The target is an Smr domain-containing protein, with the sequence MKIKTLDLHMVRHAYVDDKVREFLNFADLPVRIITGRSKQMREIVLAIINEYEYEFHFESAHNFGALIISDIKR

The starting nanobody, numbered sequentially along its chain, is QVQLVESGGGLVQAGGSLRLSCAVSGRTLNIIQYGWFRQAPGKEREFVAGISAKSGRTYVADSAKGRFTISRDNAKNSVYLQMDSLKPEDTALYYCAAFVVLYDPSSGRYIVYEYWGQGTQVTVSS

Predicted starting complex, target first:
Amino acid sequence: MKIKTLDLHMVRHAYVDDKVREFLNFADLPVRIITGRSKQMREIVLAIINEYEYEFHFESAHNFGALIISDIKR
Amino acid sequence: QVQLVESGGGLVQAGGSLRLSCAVSGRTLNIIQYGWFRQAPGKEREFVAGISAKSGRTYVADSAKGRFTISRDNAKNSVYLQMDSLKPEDTALYYCAAFVVLYDPSSGRYIVYEYWGQGTQVTVSS
């Protein structure tokens, strides 16, 4: 139904790694991560998602600043 | 390095079909996902469809669900977007994208990079 969301909008890049890892370590998949419009933010987040061996997809056609993170196995 | 070249765009009447192609070259083994995106004049770029390189799982935006299908041909290093039941609202420049994981020695970490093609125009007349 409703999934847990981490909003990284306006979060400085230096703090993103720890925030994303803490979020992923304690949340049940699927989860949403809002990166905003920053290509750099998306790239940072996706590298962490790949390290966790998770899959991702973009949530909305309206913009691609929100990622849905899921387990490959499902 | 990954290069993406889109083709197959054109002018079509509403209700028609087009198949877009994306030729992928370069270091393709590190690609984790392919995507199709589009941008209409005066609008933000938006997600259309994606396919996981690992699982083959596909994702389609709600506006295109049931009408568009993403697929991949590994032998040809190509990604396709089959577009059926086209509407004037589908008029846009369509981009192919690849999300690539590479090791960055300056940071000592793996980084994901986004690579984009030049786009192919789709125009749907009423």

All structures and binding outcomes here are computed predictions, and none is backed by experiment.

## Step 1: Positions 112 and 114

The CDR3 swaps V112N and E114R made predicted binding far weaker, and the starting design remained the current lead. V112 had packed against the target's L46 and A47, while E114 had formed a salt bridge with its R42, next to K39. The variant could not be placed reliably, but a polar group on a hydrophobic patch and an arginine near two positive charges were both plausible liabilities.

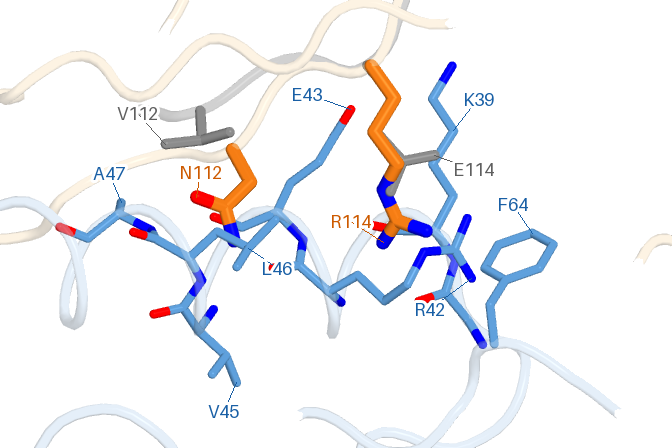
E114R and V112N laid onto the earlier pose near target K39, R42, L46 and A47, with old side chains gray, new ones orange and target residues blue. Dashes in these pictures mark polar contacts in a single prediction; a bond that most other predictions lack is treated as absent in the text.

## Step 2: Positions 54, 107 and 113

With K54R in CDR2 and S107T and Y113T in CDR3, predicted binding was stronger, and this became the current lead. R54 kept the lysine's hydrogen bond to target N50 and added packing on target I72. T113 hydrogen-bonded to the target's E43, which the tyrosine had only grazed. Position 107 made no lasting contact either way, so the gain probably came from the other two swaps.

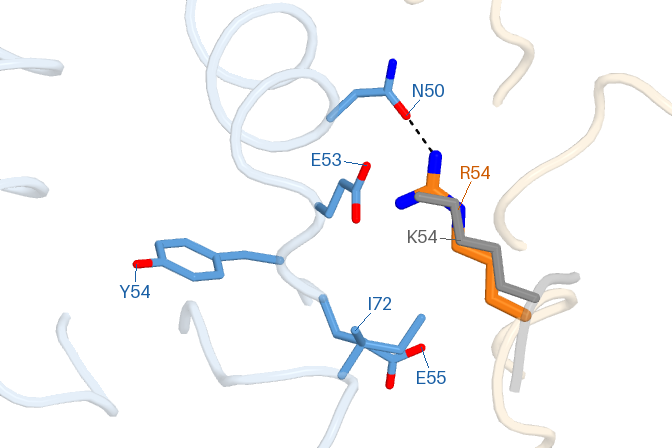
K54R beside target N50, E55 and I72.

## Step 3: Positions 54 and 55

R54W and S55R, both in CDR2, were predicted to be very harmful. Tryptophan retained neither of R54's contacts. R55 reached the target's I72 and K73 backbone but gave up the serine's hydrogen bond to target E55. The new contacts apparently could not make up for the polar ones lost.

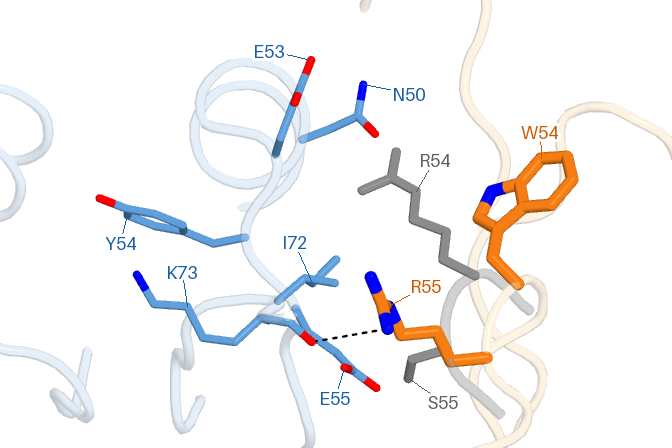
S55R and R54W near target N50, E55, I72 and K73.

## Step 4: Positions 59, 99 and 110

Y59R in CDR2, with F99W and Y110F in CDR3, left predicted binding about the same, and the current lead stayed. R59 still lay against target H57 but lost the hydrogen bond to target E55. W99 held the target's F56 and F58 while losing L46, and position 110 remained peripheral. Keeping the aromatic packing may have been enough.

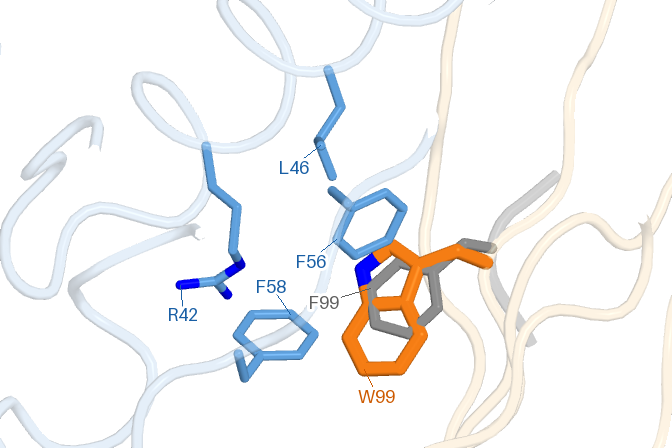
F99W among target L46, F56 and F58.

## Step 5: Positions 57 and 59

The predicted effect of R57D and Y59N in CDR2 was negative. R57 had hydrogen-bonded to the backbone of target D71 and packed on target R74, whereas aspartate sat near the like-charged target E55. N59 traded the tyrosine's bond to E55 for one to the target's F58 backbone. Repulsion in this particular arrangement may have contributed.

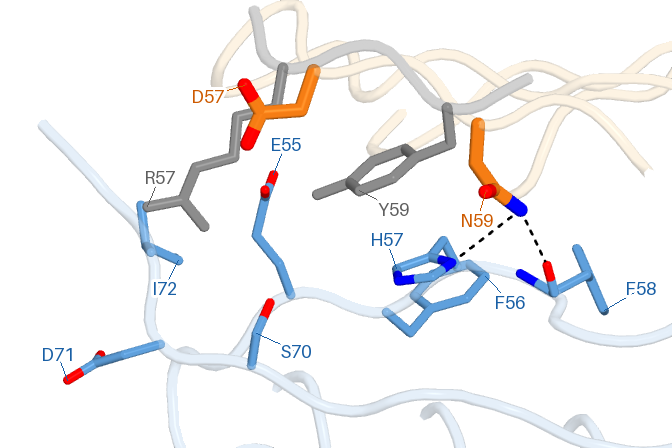
R57D and Y59N near target E55, H57, F58 and D71.

## Step 6: Positions 32, 57 and 59

Combining I32F in CDR1 with R57D and Y59L was predicted to be harmless, though it did not displace the current lead. F32 extended the packing on target F56 to I49 and N50, and L59 stayed on target H57. This time D57 avoided a close approach to target E55. Binder S55 and T113 lost their hydrogen bonds, so gains and losses may have cancelled.

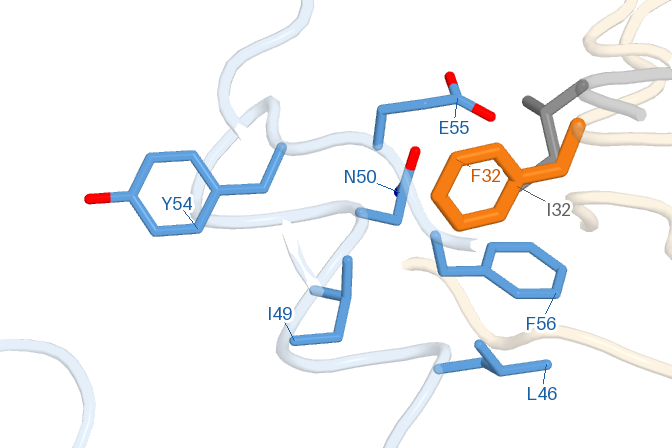
I32F beside target I49, N50 and F56.

## Step 7: Positions 52, 54 and 114

Predicted binding became much weaker with S52R and R54G in CDR2 plus E114V. R52 reached target N50 but only packed against target E55, to which serine had hydrogen-bonded. G54 and V114 made no steady contacts, and binder I32 came off target F56. Disruption of the CDR2 polar network was a likely factor, although no swap was isolated.

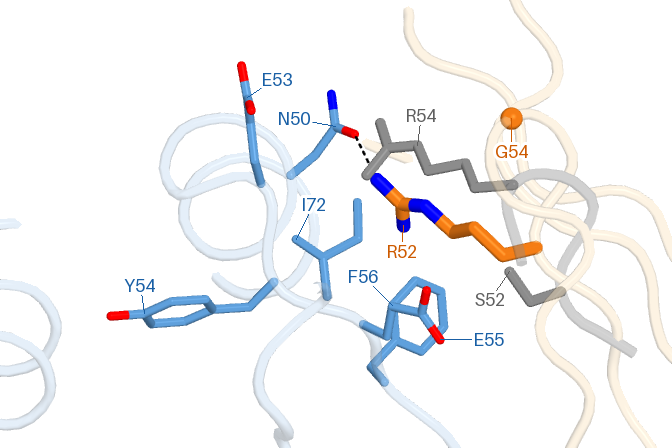
S52R and R54G near target N50, E55 and I72.

## Step 8: Positions 33, 57 and 99

Q33I in CDR1, together with R57Q and F99Y, was predicted to be harmful. I33 still packed on target F56, but its hydrocarbon side chain could not reproduce glutamine's hydrogen bond to that residue's backbone. Q57 only brushed target E55, and Y99 kept the phenylalanine's partners. The lost backbone bond may have mattered, as may the lost grip of binder I32 on F56 and T113 on target E43.

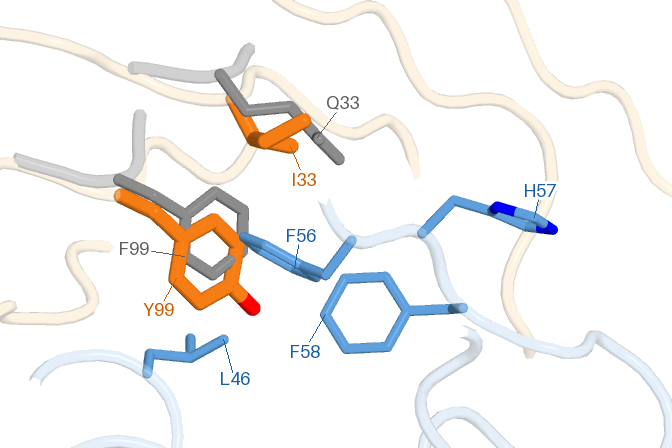
F99Y and Q33I beside target L46, F56 and F58.

## Step 9: Positions 57, 110 and 112

Three conservative swaps, R57K, Y110F and V112I, weakened predicted binding. Lysine lost the arginine's bond to the target's D71 backbone and made only glancing contacts. F110 still skimmed target A47, and I112 packed on target L46, A47 and N50 as valine had. The clearest difference was at position 57, but the contacts did not establish a cause.

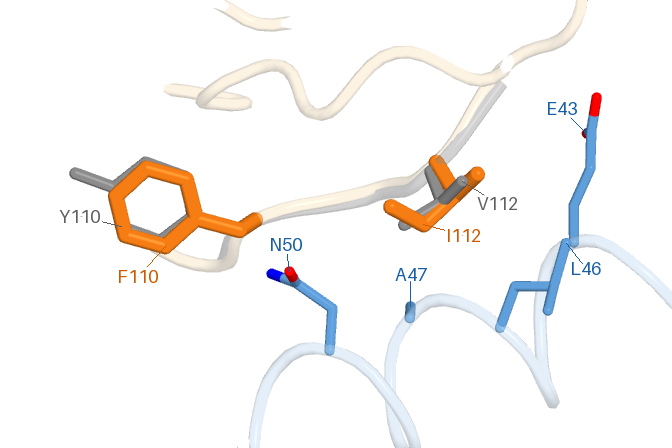
V112I and Y110F near target L46, A47 and N50.

## Step 10: Positions 57 and 101

R57S and the CDR3 swap V101N had a positive predicted effect and were carried into the current lead. S57 only grazed target E55, showing that the arginine's contacts were dispensable, and N101 lightly touched target A47 and N50. The new contacts arose elsewhere: binder I32 packed on N50, and framework E46 packed on target A61 and hydrogen-bonded to H62. A few others lapsed, so the nanobody may simply have settled into a better fit.

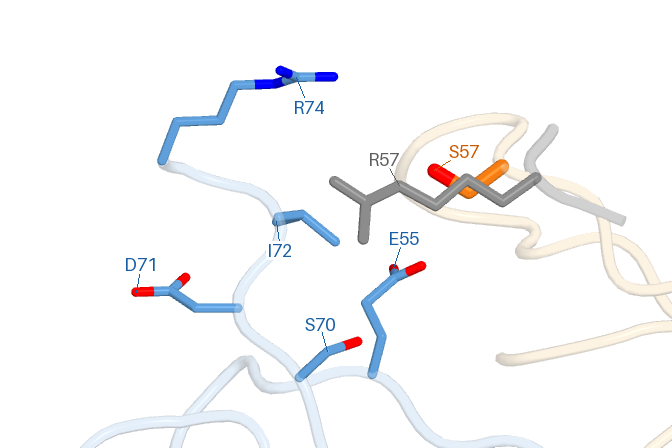
R57S near target E55, D71 and R74.

## Step 11: Positions 57, 59 and 111

S57G and Y59S, with I111W in CDR3, gave far weaker predicted binding. S59 hydrogen-bonded to target H57 instead of E55, G57 barely reached H57, and W111 extended the packing on target E43 to I44. Meanwhile, framework E46 lost its bond to target H62, and framework F47 stopped packing on target A61 and F64. A looser CDR2 or the bulky tryptophan may have disturbed the fit.

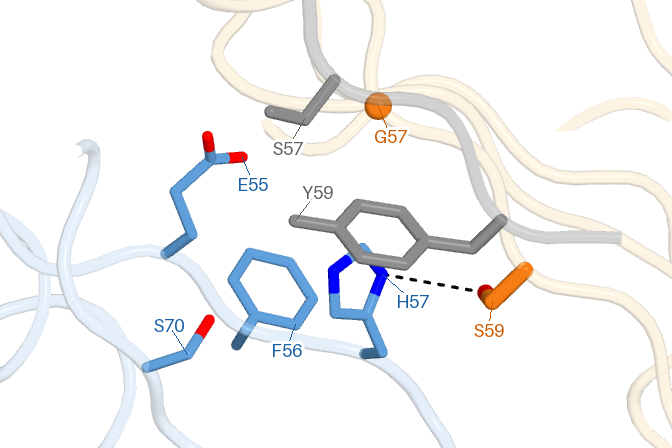
Y59S and S57G near target E55 and H57.

## Step 12: Positions 32, 57 and 114

The combination of I32V, S57A and E114L was predicted to be helpful and became the current lead. V32 kept the packing on target N50 and F56, and A57 only skimmed target I72. L114 gave up the salt bridge to target R42, which was evidently not essential. Binder F99, R109 and T113 gained packing on target L46, I44 and E43, respectively, suggesting that CDR3 sat more snugly against that helix.

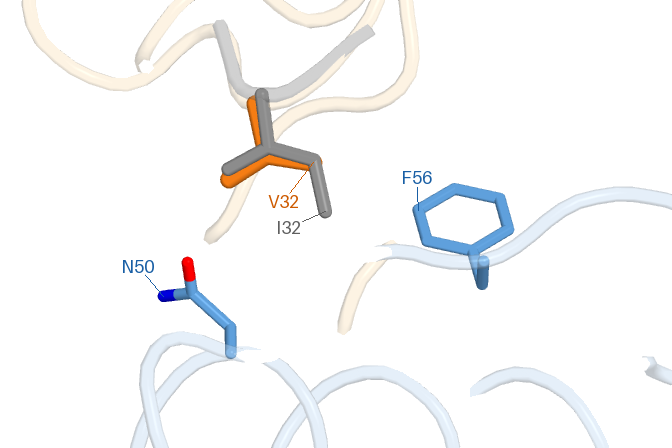
I32V beside target N50 and F56.

## Step 13: Positions 99, 101 and 109

Predicted binding was weaker after the CDR3 swaps F99Y, N101Q and R109I. Y99 kept its packing on target L46, F56 and F58, I109 stayed on target I44, and Q101 added a hydrogen bond to target N50. These contacts did not explain the decline, although a tyrosine hydroxyl among hydrophobic side chains could have carried a cost.

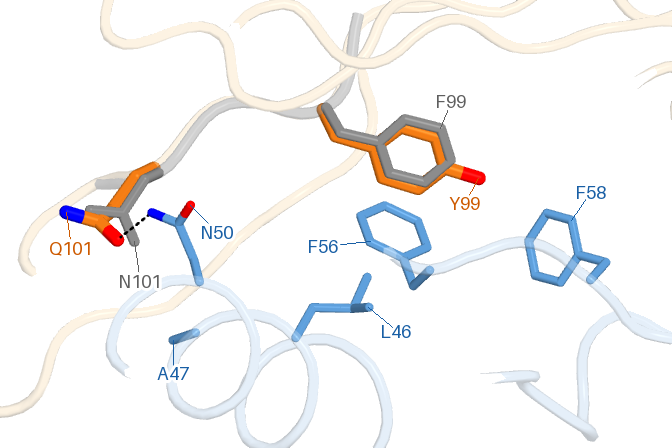
F99Y and N101Q near target L46, N50, F56 and F58.

## Step 14: Positions 59, 99 and 111

Y59R, F99Y and I111K had a strongly negative predicted effect. The nanobody shifted on the target, and all three positions lost their partners: target H57 for position 59, the L46, F56 and F58 cluster for 99, and E43 for 111. Lysine formed no salt bridge with that glutamate. Since the whole pose moved, the loss could not be pinned on one swap.

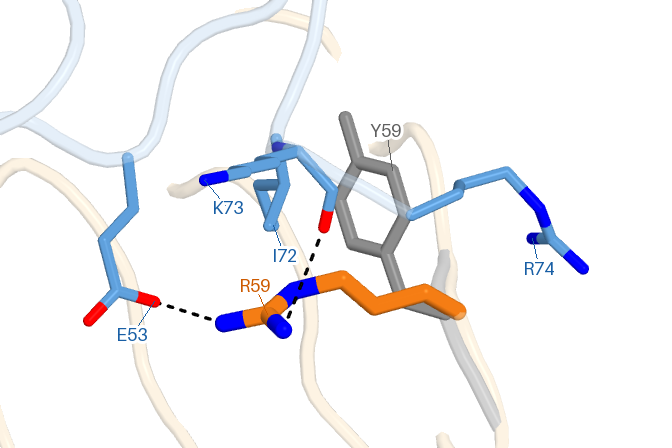
Y59R, with the old binder laid onto the new pose, near target E53, I72, K73 and R74.

## Step 15: Positions 52 and 57

S52L and A57P in CDR2 were predicted to be highly harmful. In the current lead, binder S52 and S55 hydrogen-bonded to target E55, and R54 now formed a salt bridge with it. All three interactions disappeared, leaving L52 packed against the glutamate and P57 just touching it. Leucine cannot donate a side-chain hydrogen bond, and proline may also have distorted the loop.

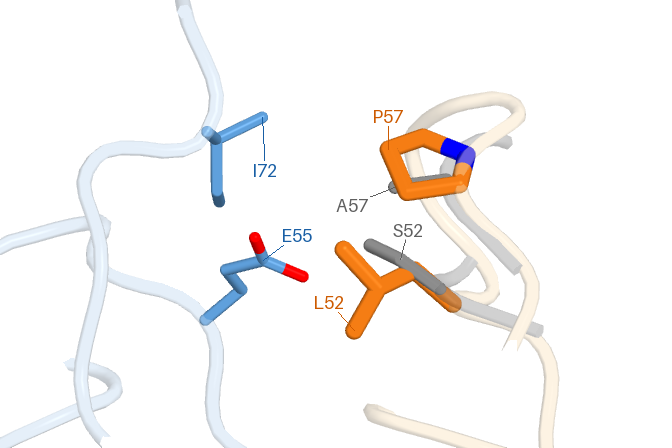
S52L and A57P beside target E55 and I72.

## Step 16: Positions 59, 99 and 101

With Y59F, F99W and N101S, the predicted effect was negative. F59 still packed on target H57, W99 retained target L46, F56 and F58, and S101 stayed marginal near target N50. The contacts changed too little to account for the result.

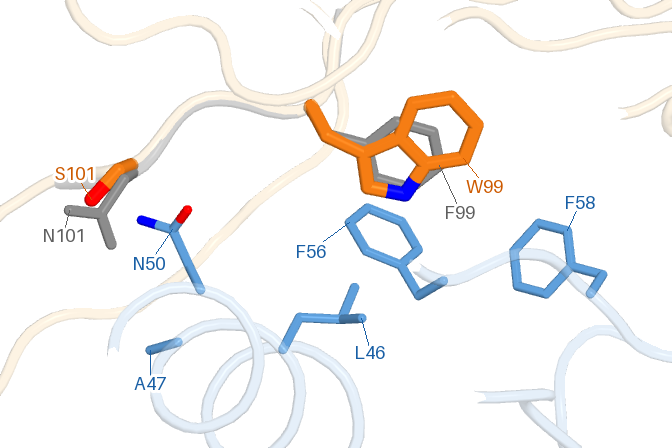
F99W and N101S near target L46, N50, F56 and F58.

## Step 17: Positions 54, 109 and 113

R54L, R109M and T113V left predicted binding far weaker. The variant had no dependable pose, so only the old contacts offered clues. R54 had paired with target E55, R109 had packed on target I44, and T113 had hydrogen-bonded to target E43. Nonpolar replacements probably deprived both glutamates of useful partners.

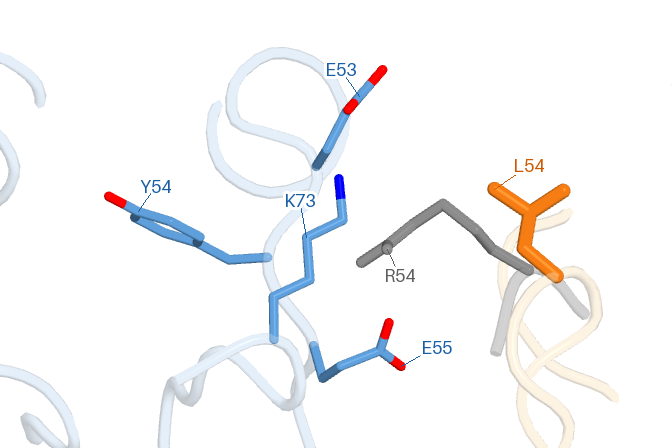
R54L laid onto the earlier pose near target E53 and E55.

## Step 18: Positions 52, 54 and 114

The swaps S52H, R54Y and L114M were predicted to be very harmful. H52 packed on target E55 and I72 without the serine's hydrogen bond, and Y54 lost the salt bridge to E55 and found no other partner. M114 grazed target R42 just as leucine had, which pointed to the CDR2 pair as the likelier cause.

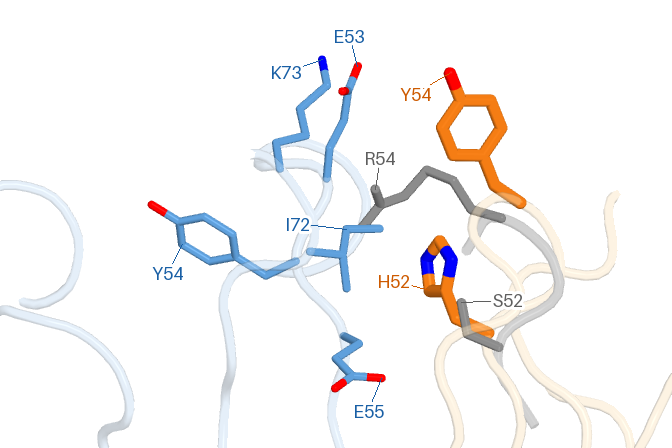
R54Y and S52H near target E53, E55 and I72.

## Step 19: Positions 111 and 112

I111Y and V112I left predicted binding essentially unchanged, and the current lead was kept. Y111 packed on target E43 as isoleucine had. I112 preserved the backbone-to-backbone hydrogen bond with E43 and the packing on target L46 and A47. It also reached target N50, while binder V32 lost that contact. This part of CDR3 appeared to tolerate somewhat larger side chains.

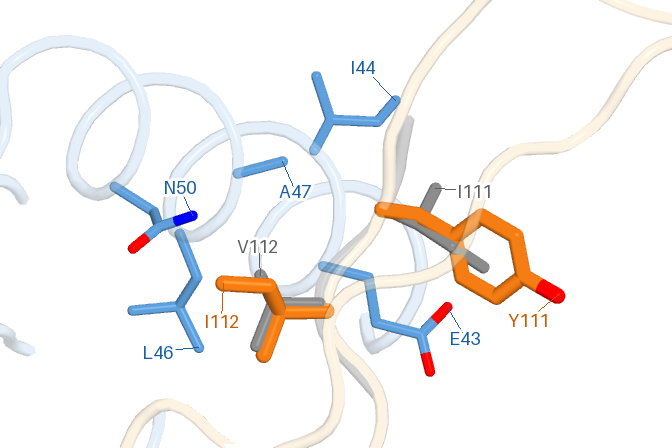
V112I and I111Y beside target E43, L46, A47 and N50.

The best design overall came from step 12. It carried I32V, K54R, R57A, V101N, S107T, Y113T and E114L, and its predicted binding was far stronger than the starting design's, with a confidently modelled interface.

Its sequence is QVQLVESGGGLVQAGGSLRLSCAVSGRTLNIVQYGWFRQAPGKEREFVAGISARSGATYVADSAKGRFTISRDNAKNSVYLQMDSLKPEDTALYYCAAFVNLYDPSTGRYIVTLYWGQGTQVTVSS

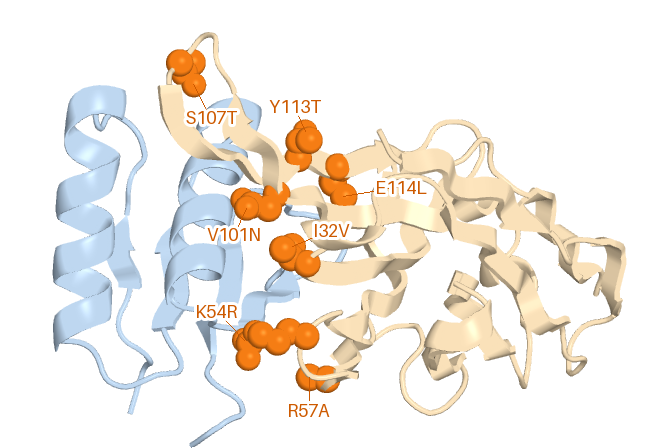
The whole final complex, with the target pale blue, the binder pale orange and side chains that differ from the start as orange spheres.

For this target, the predictions favor a hydrophobic center flanked by polar partners for two glutamates. The target's L46, F56 and F58 were covered by binder F99, helped by V32, V112 and framework F37 and F47, while binder Q33 hydrogen-bonded to the F56 backbone. Target E55 was best served by small hydroxyl side chains at binder positions 52 and 55 and arginine at 54. Target E43 took hydrogen bonds from binder T113 and the backbone of V112. Binder Y59 on target H57, and framework E46 on target H62, extended the interface.

Binder position 57 did best with serine or alanine, and 114 needed no salt bridge. The predictions argue against bulk at 52, replacing the arginine at 54 with an uncharged residue, tyrosine at 99, glycine or proline at 57, and asparagine at 112 paired with arginine at 114. Every variant combined several swaps, so these preferences are inferences, best supported where the pattern recurred, as it did around target E55.